Target, the bacterial molybdopterin synthase catalytic subunit: MTNGYVSAAEFDCLELYRSFLEQETDLTGTVVMHHGRVKRPGKQVPDFSSVELKPLAFDLDSRMRAIAEQAKTQFKLNQVLVVHRLGIINACDTVLLAVVSGATRDRCFAACSWIVDEIKREEFIQLIEHP

Starting minibinder: SYQDQAEEIKKLLTEKDYKEAAKLLKELQAQYDALFKAGDPARDEARKAIKGVYLFALKNGKREAFEEAYNQ

Structure prediction before any mutation:
């Protein structure tokens, strides 16, 4: 599986991870999950009450899928899943789930780091911290 | 340049020509996508140009009409 999308609804990271593992073959030696959460102190408002994740770019699903597909090719991965939250959420809530699988751990660690960095660099989604 | 393309899109947004602005944004995005796949460092300038278009549309109250035209 190689997919990327955004969700205004809460998504179940453990169920997504379980489904990801069910699609694995014996070619995979490593699976890495990056679970990005809202944490304090905030960079804009250290003691924020909530965080808003607003679309900036159009066609966000295609944008996330492009990152997932590039990661798969560049790091020779078997599966890639990237899911980014939208809307208003609180500290400890999930912002980003990125799951990758591949033959070796060095590719998978590098790929997860690359995916997170690319999402941040692209700025497809504005993060606004509310007091 | 990418910045010149972004400035043309902003001009079209000001003129409320959302259909043509959306067409040009799709073309600029396709150029970015090619640079992205190639690992070409020129993608940074294309990204900044595209971001500038989105921020311009938001600041000037053009986002809804622009997005509607982009999605057809």
């Amino acid at each position: 599986m190689t997919n990327g999308y955004v969700s205004a609804a809460e998504f179940d990271c453990l169920e997504l991870y379980r489904s990801f593992l069910e699609q694995e073959t014996d070619l995979t030696g490593t699976v890495v999950m990056h679970h990005g959460r809202v944490k304090r102190p905030g960079k804009q408002v250290p003691d924020f009450s909530s965080v808003e994740l607003k679309p900036l770019a159009f066609d966000l699903d295609s944008r996330m899928r492009a990152i997932a597909e590039q990661a798969k090719t560049q790091f020779k991965l078997n599966q890639v899943l990237v899911v980014h939250r939208l809307g208003i959420i609180n500290a400890c809530d999930t912002v980003l789930l990125a799951v990758v699988s591949g033959a070796t751990r060095d590719r998978c660690f590098a790929a997860c780091s690359w995916i997170v960095d690319e999402i941040k660099r692209e700025e497809f989604i504005q993060l606004i911290e509310h007091p | 340049s990418y910045q010149d393309q972004a400035e043309e899109i902003k001009k079209l947004l000001t003129e409320k020509d959302y259909k043509e602005a959306a067409k040009l944004l799709k073309e600029l995005q396709a150029q970015y996508d090619a640079l992205f796949k190639a690992g070409d460092p020129a993608r940074d300038e294309a990204r900044k140009a595209i971001k500038g278009v989105y921020l311009f549309a938001l600041k000037n109250g053009k986002r809804e009409a622009f997005e509607e035209a982009y999605n057809q």

Every statement about binding rests on a predicted interface: structures and outcomes alike are computed, not measured.

## Design 1: R47Y/E67D

In the starting binder, Arg47 of helix 3 rests on target Glu122 near the like-charged Arg121, and Glu67 of helix 4 lies against target Phe58. Predicted affinity falls sharply, and the starting design is retained. The variant cannot be placed on the target with confidence, so contacts do not reveal whether the tyrosine, the shorter acid or both are responsible.

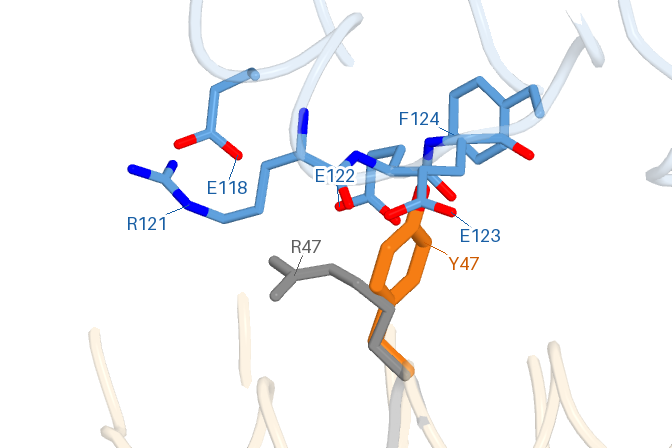
R47Y laid onto the earlier pose near target Arg121, Glu122 and Glu123, with the old side chain gray, the new one orange and target residues blue. These views use one predicted model apiece and draw its polar contacts as dashes; the text counts only contacts that most of the models share.

## Design 2: Q29H/D44E

Binder Gln29, in helix 2, only grazes target Arg63, and Asp44, in helix 3, does the same with target Arg121. Predicted binding is improved, making this the best design so far. His29 lies against target Arg63 and hydrogen-bonds to it, while binder Asp33 loses its salt bridge to that arginine. Glu44 remains peripheral. The histidine's contacts may account for the gain, but neither substitution is tested alone.

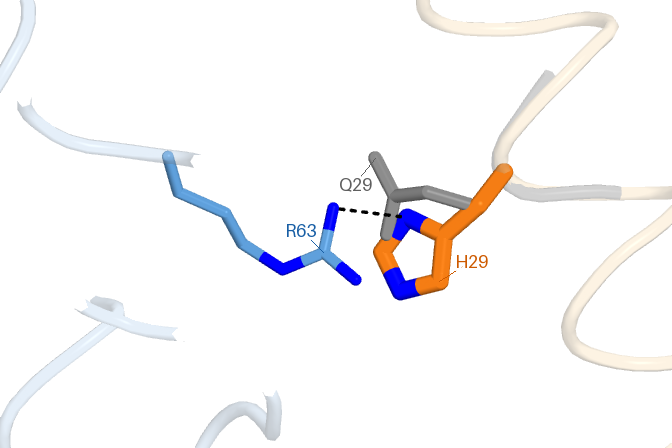
Q29H beside target Arg63.

## Design 3: Y70M

Binder Tyr70, in helix 4, sits against target Phe58 and Asp59 and hydrogen-bonds to target Asp59 and Arg63. With methionine, predicted affinity is much lower than for the best design so far, and the substitution is dropped. No reliable binding arrangement emerges. A flexible thioether probably replaces neither the ring's flat surface nor the hydroxyl's bonds.

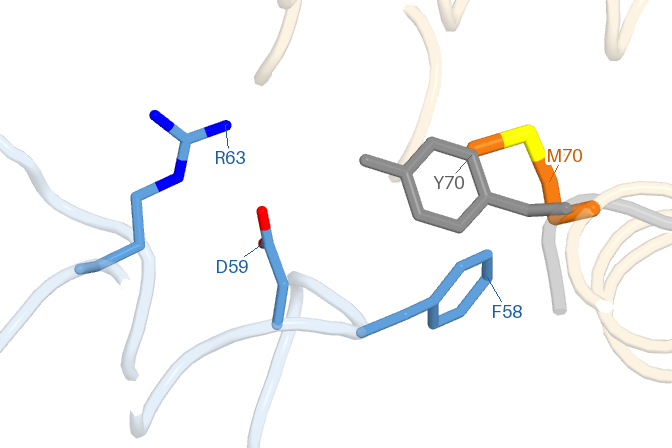
Y70M with target Phe58, Asp59 and Arg63.

## Design 4: Y54N

From helix 3, binder Tyr54 covers target loop residues Leu56, Ala57 and Phe58, and hydrogen-bonds to the Phe58 backbone. Predicted binding is greatly reduced, so tyrosine stays. Asn54 touches only target Leu56, and the return of binder Asp33's salt bridge does not compensate. Asparagine seems too short to span the loop and reach its backbone.

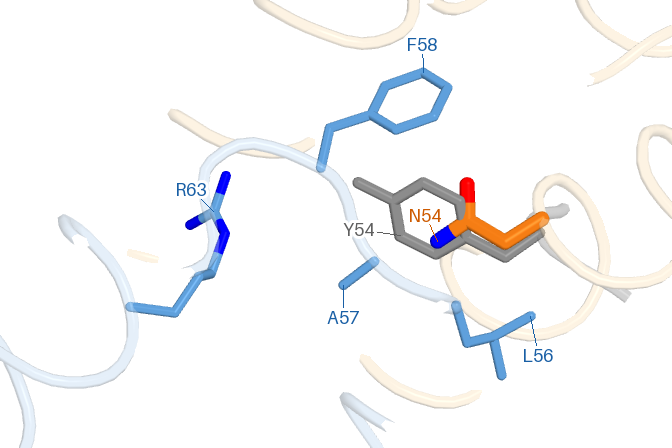
Y54N against target Leu56, Ala57 and Phe58.

## Design 5: K37S/Y70W

Binder Lys37, in helix 2, brushes target Gln70, while binder Tyr70 contacts target Phe58, Asp59 and Arg63. Predicted affinity falls, and neither substitution is kept. Trp70 still rests on target Phe58 and Asp59 but makes none of the tyrosine's hydrogen bonds, and Ser37 stays marginal. Keeping an aromatic ring may explain why the loss is milder than with methionine, although the serine's share is unknown.

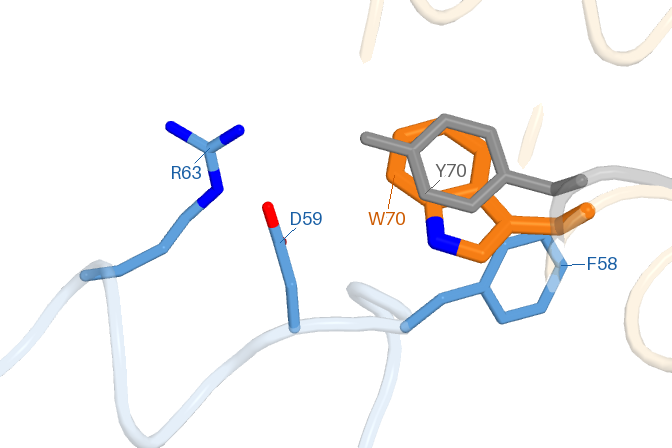
Y70W with target Phe58, Asp59 and Arg63.

## Design 6: K37R

Binder Lys37, in glancing contact with target Gln70, is now substituted alone. Predicted binding is essentially unchanged, and the best design so far keeps its lysine. Arg37 also just skims that glutamine, as might be expected when one long cation replaces another at the interface rim.

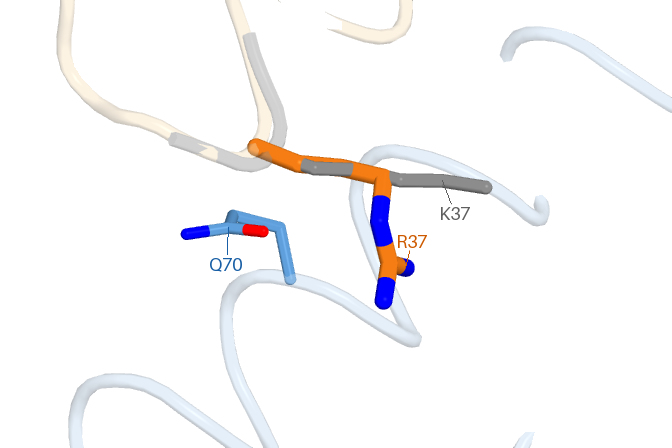
K37R near target Gln70.

## Design 7: Y32K/Y54R

Binder Tyr32, in helix 2, leans on target Glu122 and hydrogen-bonds to it, while Tyr54 holds the target loop from Leu56 to Phe58. The pair gives a far lower predicted affinity and is discarded. Lys32 forms a salt bridge with target Glu122. Arg54 touches target Leu56 and Ala57 but leaves Phe58, bonding to the Glu122 backbone instead. Binder Phe36, Leu55 and Tyr70 also lose contacts. The new polar links apparently cannot replace what the tyrosines supply.

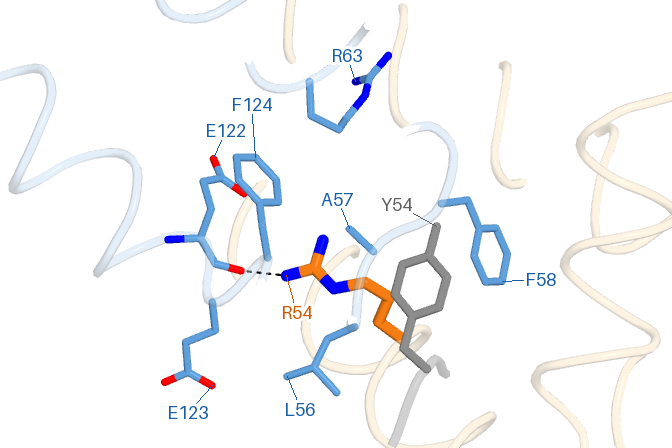
Y54R among target Leu56, Ala57, Phe58 and Glu122.

## Design 8: Y32N/R47K

Binder Tyr32 and Arg47 both lie against target Glu122, and Arg47 also touches target Arg121 and bonds to its backbone. Predicted affinity falls steeply, so both original residues remain. Lys47 preserves much of the arginine's role, whereas Asn32 has no lasting target contact. Binder Phe36 loses target Ile67, and Tyr70 loses target Asp59. Removal of the tyrosine is the likelier cause, though it is not isolated.

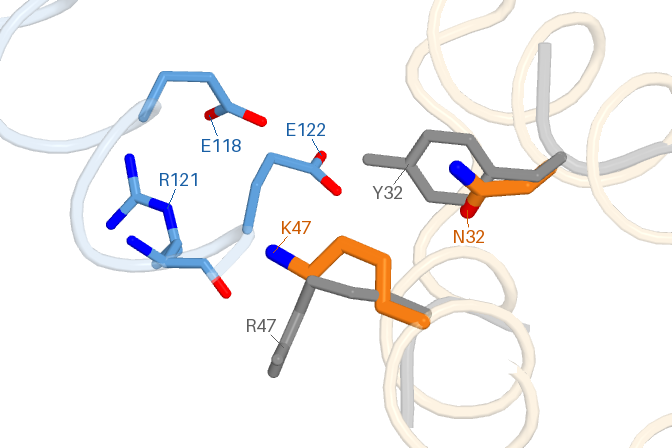
Y32N and R47K with target Glu118, Arg121 and Glu122.

## Design 9: Y54L

Leucine replaces binder Tyr54, which spans target Leu56 to Phe58 and bonds to the loop backbone. Predicted binding is strongly reduced, and leucine is not adopted. Leu54 touches the same loop residues but cannot make the hydrogen bond, and binder Tyr70 no longer rests on target Asp59. Hydrophobic contact alone seems insufficient here, pointing to the hydroxyl, the ring's shape or both.

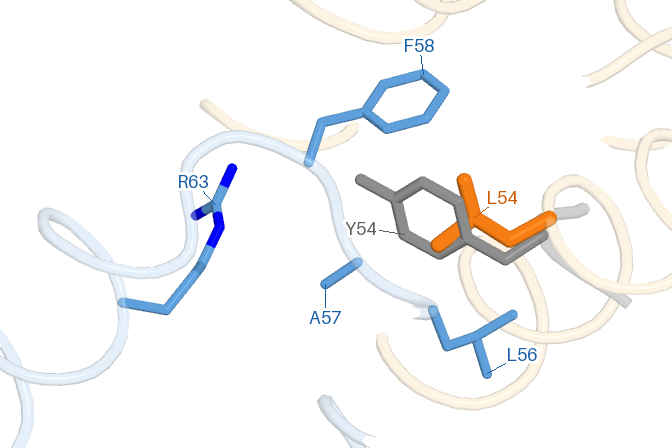
Y54L against target Leu56, Ala57 and Phe58.

## Design 10: F66R

Binder Phe66, in helix 4, presses against target Phe58. With arginine in its place, predicted affinity is far lower, and phenylalanine stays. The prediction gives no dependable placement for the binder. A charged group is probably a poor partner for the nonpolar target ring, and it could also disturb the binder's own helix packing.

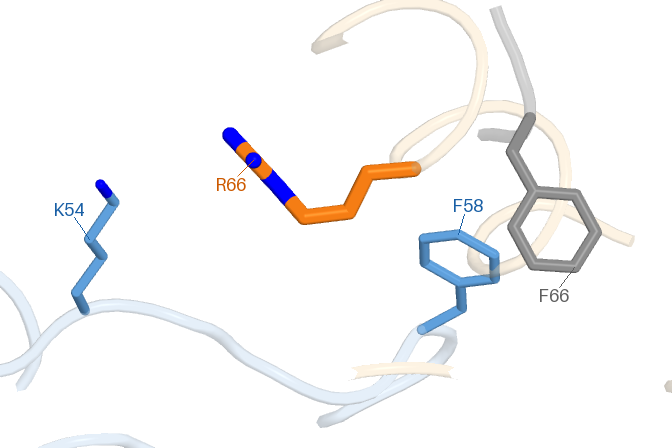
F66R laid onto the earlier pose, with target Lys54 and Phe58.

## Design 11: L58K/E67Q

Binder Leu58, in helix 3, hardly reaches target Leu56 and Gln126, while binder Glu67 adjoins target Phe58. Predicted affinity rises, and both substitutions join the best design so far. Lys58 hydrogen-bonds to target Gln126 despite the nearby positive charge of target Lys54, and Gln67 keeps the contact with target Phe58. Binder His29 trades target Arg63 for Phe124, while binder Tyr32 now touches that arginine and Asp33 regains its salt bridge to it. The new hydrogen bond, a neutral amide beside the ring or these rearrangements could each contribute.

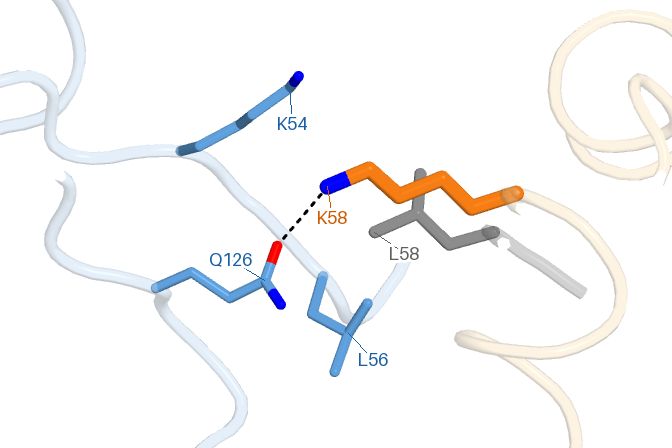
L58K with target Lys54, Leu56 and Gln126.

## Design 12: H29E

Binder His29 now rests on target Phe124. Predicted affinity is higher with glutamate, which is carried forward. Glu29 makes no persistent target contact, and the only contact gained is binder Tyr70 settling against target Asp59. The contacts do not readily explain the result, although longer-range attraction to target Arg63 is possible.

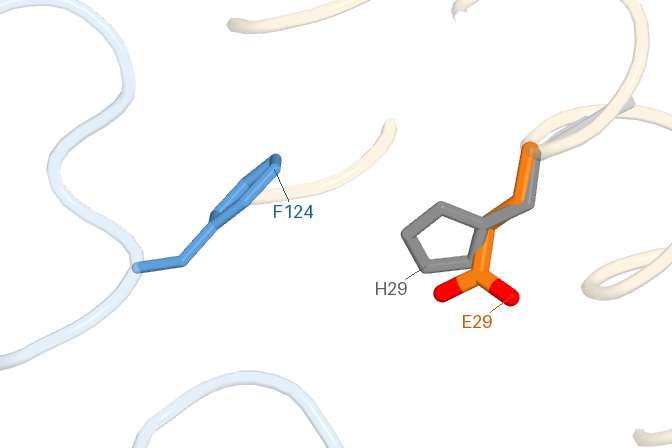
H29E near target Phe124.

## Design 13: R63I

The binder's own Arg63, in helix 4, hydrogen-bonds to the backbone of target Pro55 and Leu56 and flanks target Phe58. Predicted binding is reduced, so arginine is retained. Ile63 still touches target Phe58, but its side chain cannot donate hydrogen bonds. Binder Tyr54 also loses its backbone bond, and Leu55 parts from target Leu56, suggesting that the arginine helps align this whole loop with the binder.

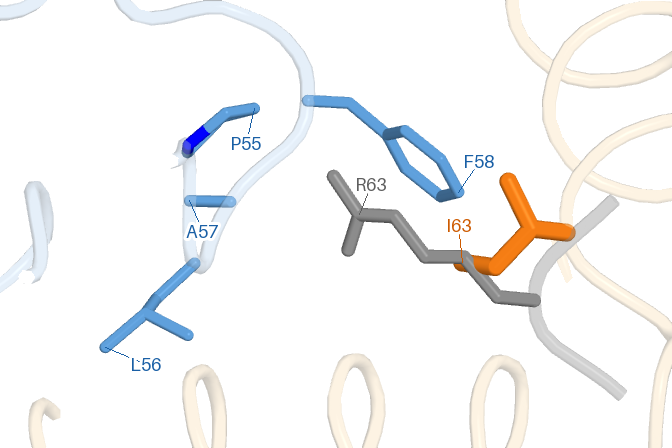
R63I along target Pro55, Leu56, Ala57 and Phe58.

## Design 14: F36I/I50Y

Binder Phe36, in helix 2, sits on a helical patch formed by target Ala66, Ile67, Gln70 and Trp114. Binder Ile50, in helix 3, meets target Phe124. Predicted affinity falls by a wide margin, and the pair is set aside. Ile36 only brushes target Gln70 and Glu122. Tyr50 keeps target Phe124, adds Ala57 and bonds to the Phe58 backbone, while binder Arg47 loses polar links to target Glu122 and Glu123. Vacating the helical patch may outweigh the gains, though the bulkier Tyr50 could carry its own cost.

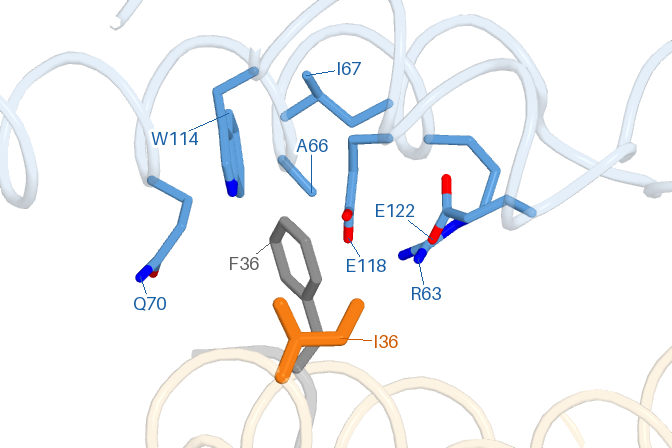
F36I facing target Ala66, Ile67, Gln70 and Trp114.

## Design 15: F36R/R63Y

Binder Phe36 occupies the patch by target Trp114, and binder Arg63 grips the backbone of target Pro55 and Leu56 beside Phe58. Predicted binding is heavily reduced, leaving the best design so far as it is. Arg36 hydrogen-bonds to target Gln70 but gives up the nonpolar contacts. Tyr63 stays against target Phe58 and bonds to the Ala57 backbone instead. Both changes plausibly hurt, in line with the earlier losses involving these positions.

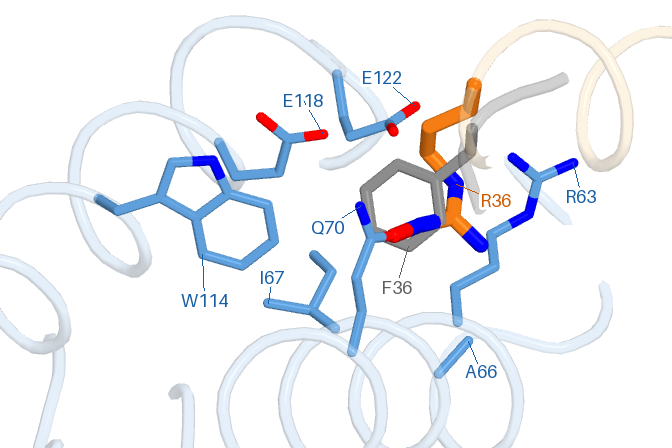
F36R facing target Ala66, Ile67, Gln70 and Trp114.

## Design 16: D33Y/Y54K

Binder Asp33, in helix 2, forms a salt bridge with target Arg63, and binder Tyr54 lies across target Leu56 to Phe58. Predicted affinity is much lower, and neither substitution is taken forward. The modelled complex is too uncertain to yield contacts. The result matches every other replacement of Tyr54, and removing the aspartate's charge may add to the loss.

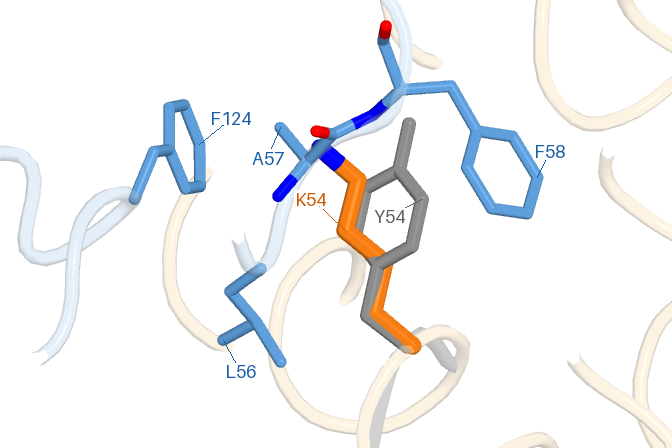
Y54K laid onto the earlier pose, with target Leu56, Ala57, Phe58 and Phe124.

## Final design

Design 12 is the best overall, with a far higher predicted affinity than the starting binder, from which it differs by Q29E/D44E/L58K/E67Q.

Final sequence: SYQDQAEEIKKLLTEKDYKEAAKLLKELEAQYDALFKAGDPAREEARKAIKGVYLFAKKNGKREAFQEAYNQ

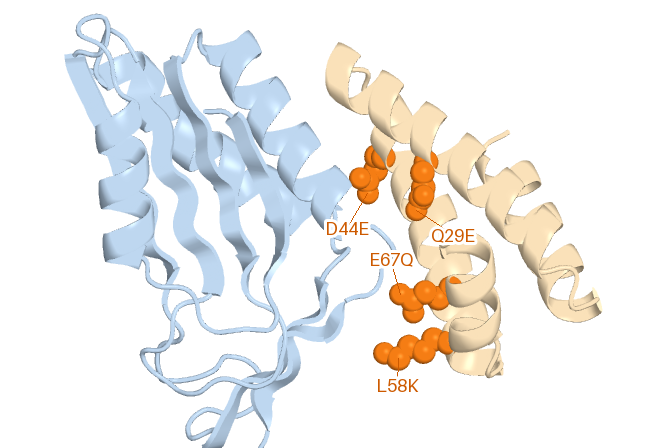
The final complex, with the target pale blue, the binder pale orange and side chains that differ from the start as orange spheres.

## What the predictions favor

At the target loop from Pro55 to Asp59, the predictions favor aromatic packing combined with hydrogen bonds to the backbone. Binder Tyr54, Phe66 and Tyr70 surround target Phe58, joined by Leu25 and Gln67, while binder Tyr54 and Arg63 supply the backbone bonds.

Elsewhere they favor keeping binder Phe36 on the patch by target Trp114 and Tyr32 against target Glu122, although this evidence comes from paired substitutions. Complementary charges accompany these rings: binder Asp33 pairs with target Arg63, Arg43 with target Glu118, and Arg47 and Lys51 with target Glu123.

The predicted gains come from polar substitutions around these anchors, at binder positions 29, 44, 58 and 67, with only H29E tested alone. Position 37 accepts lysine or arginine. The changes to avoid are replacing the binder's interface aromatics with small polar, aliphatic or charged side chains, and removing the backbone bonds of its Tyr54 or Arg63, even when the replacement still touches the target.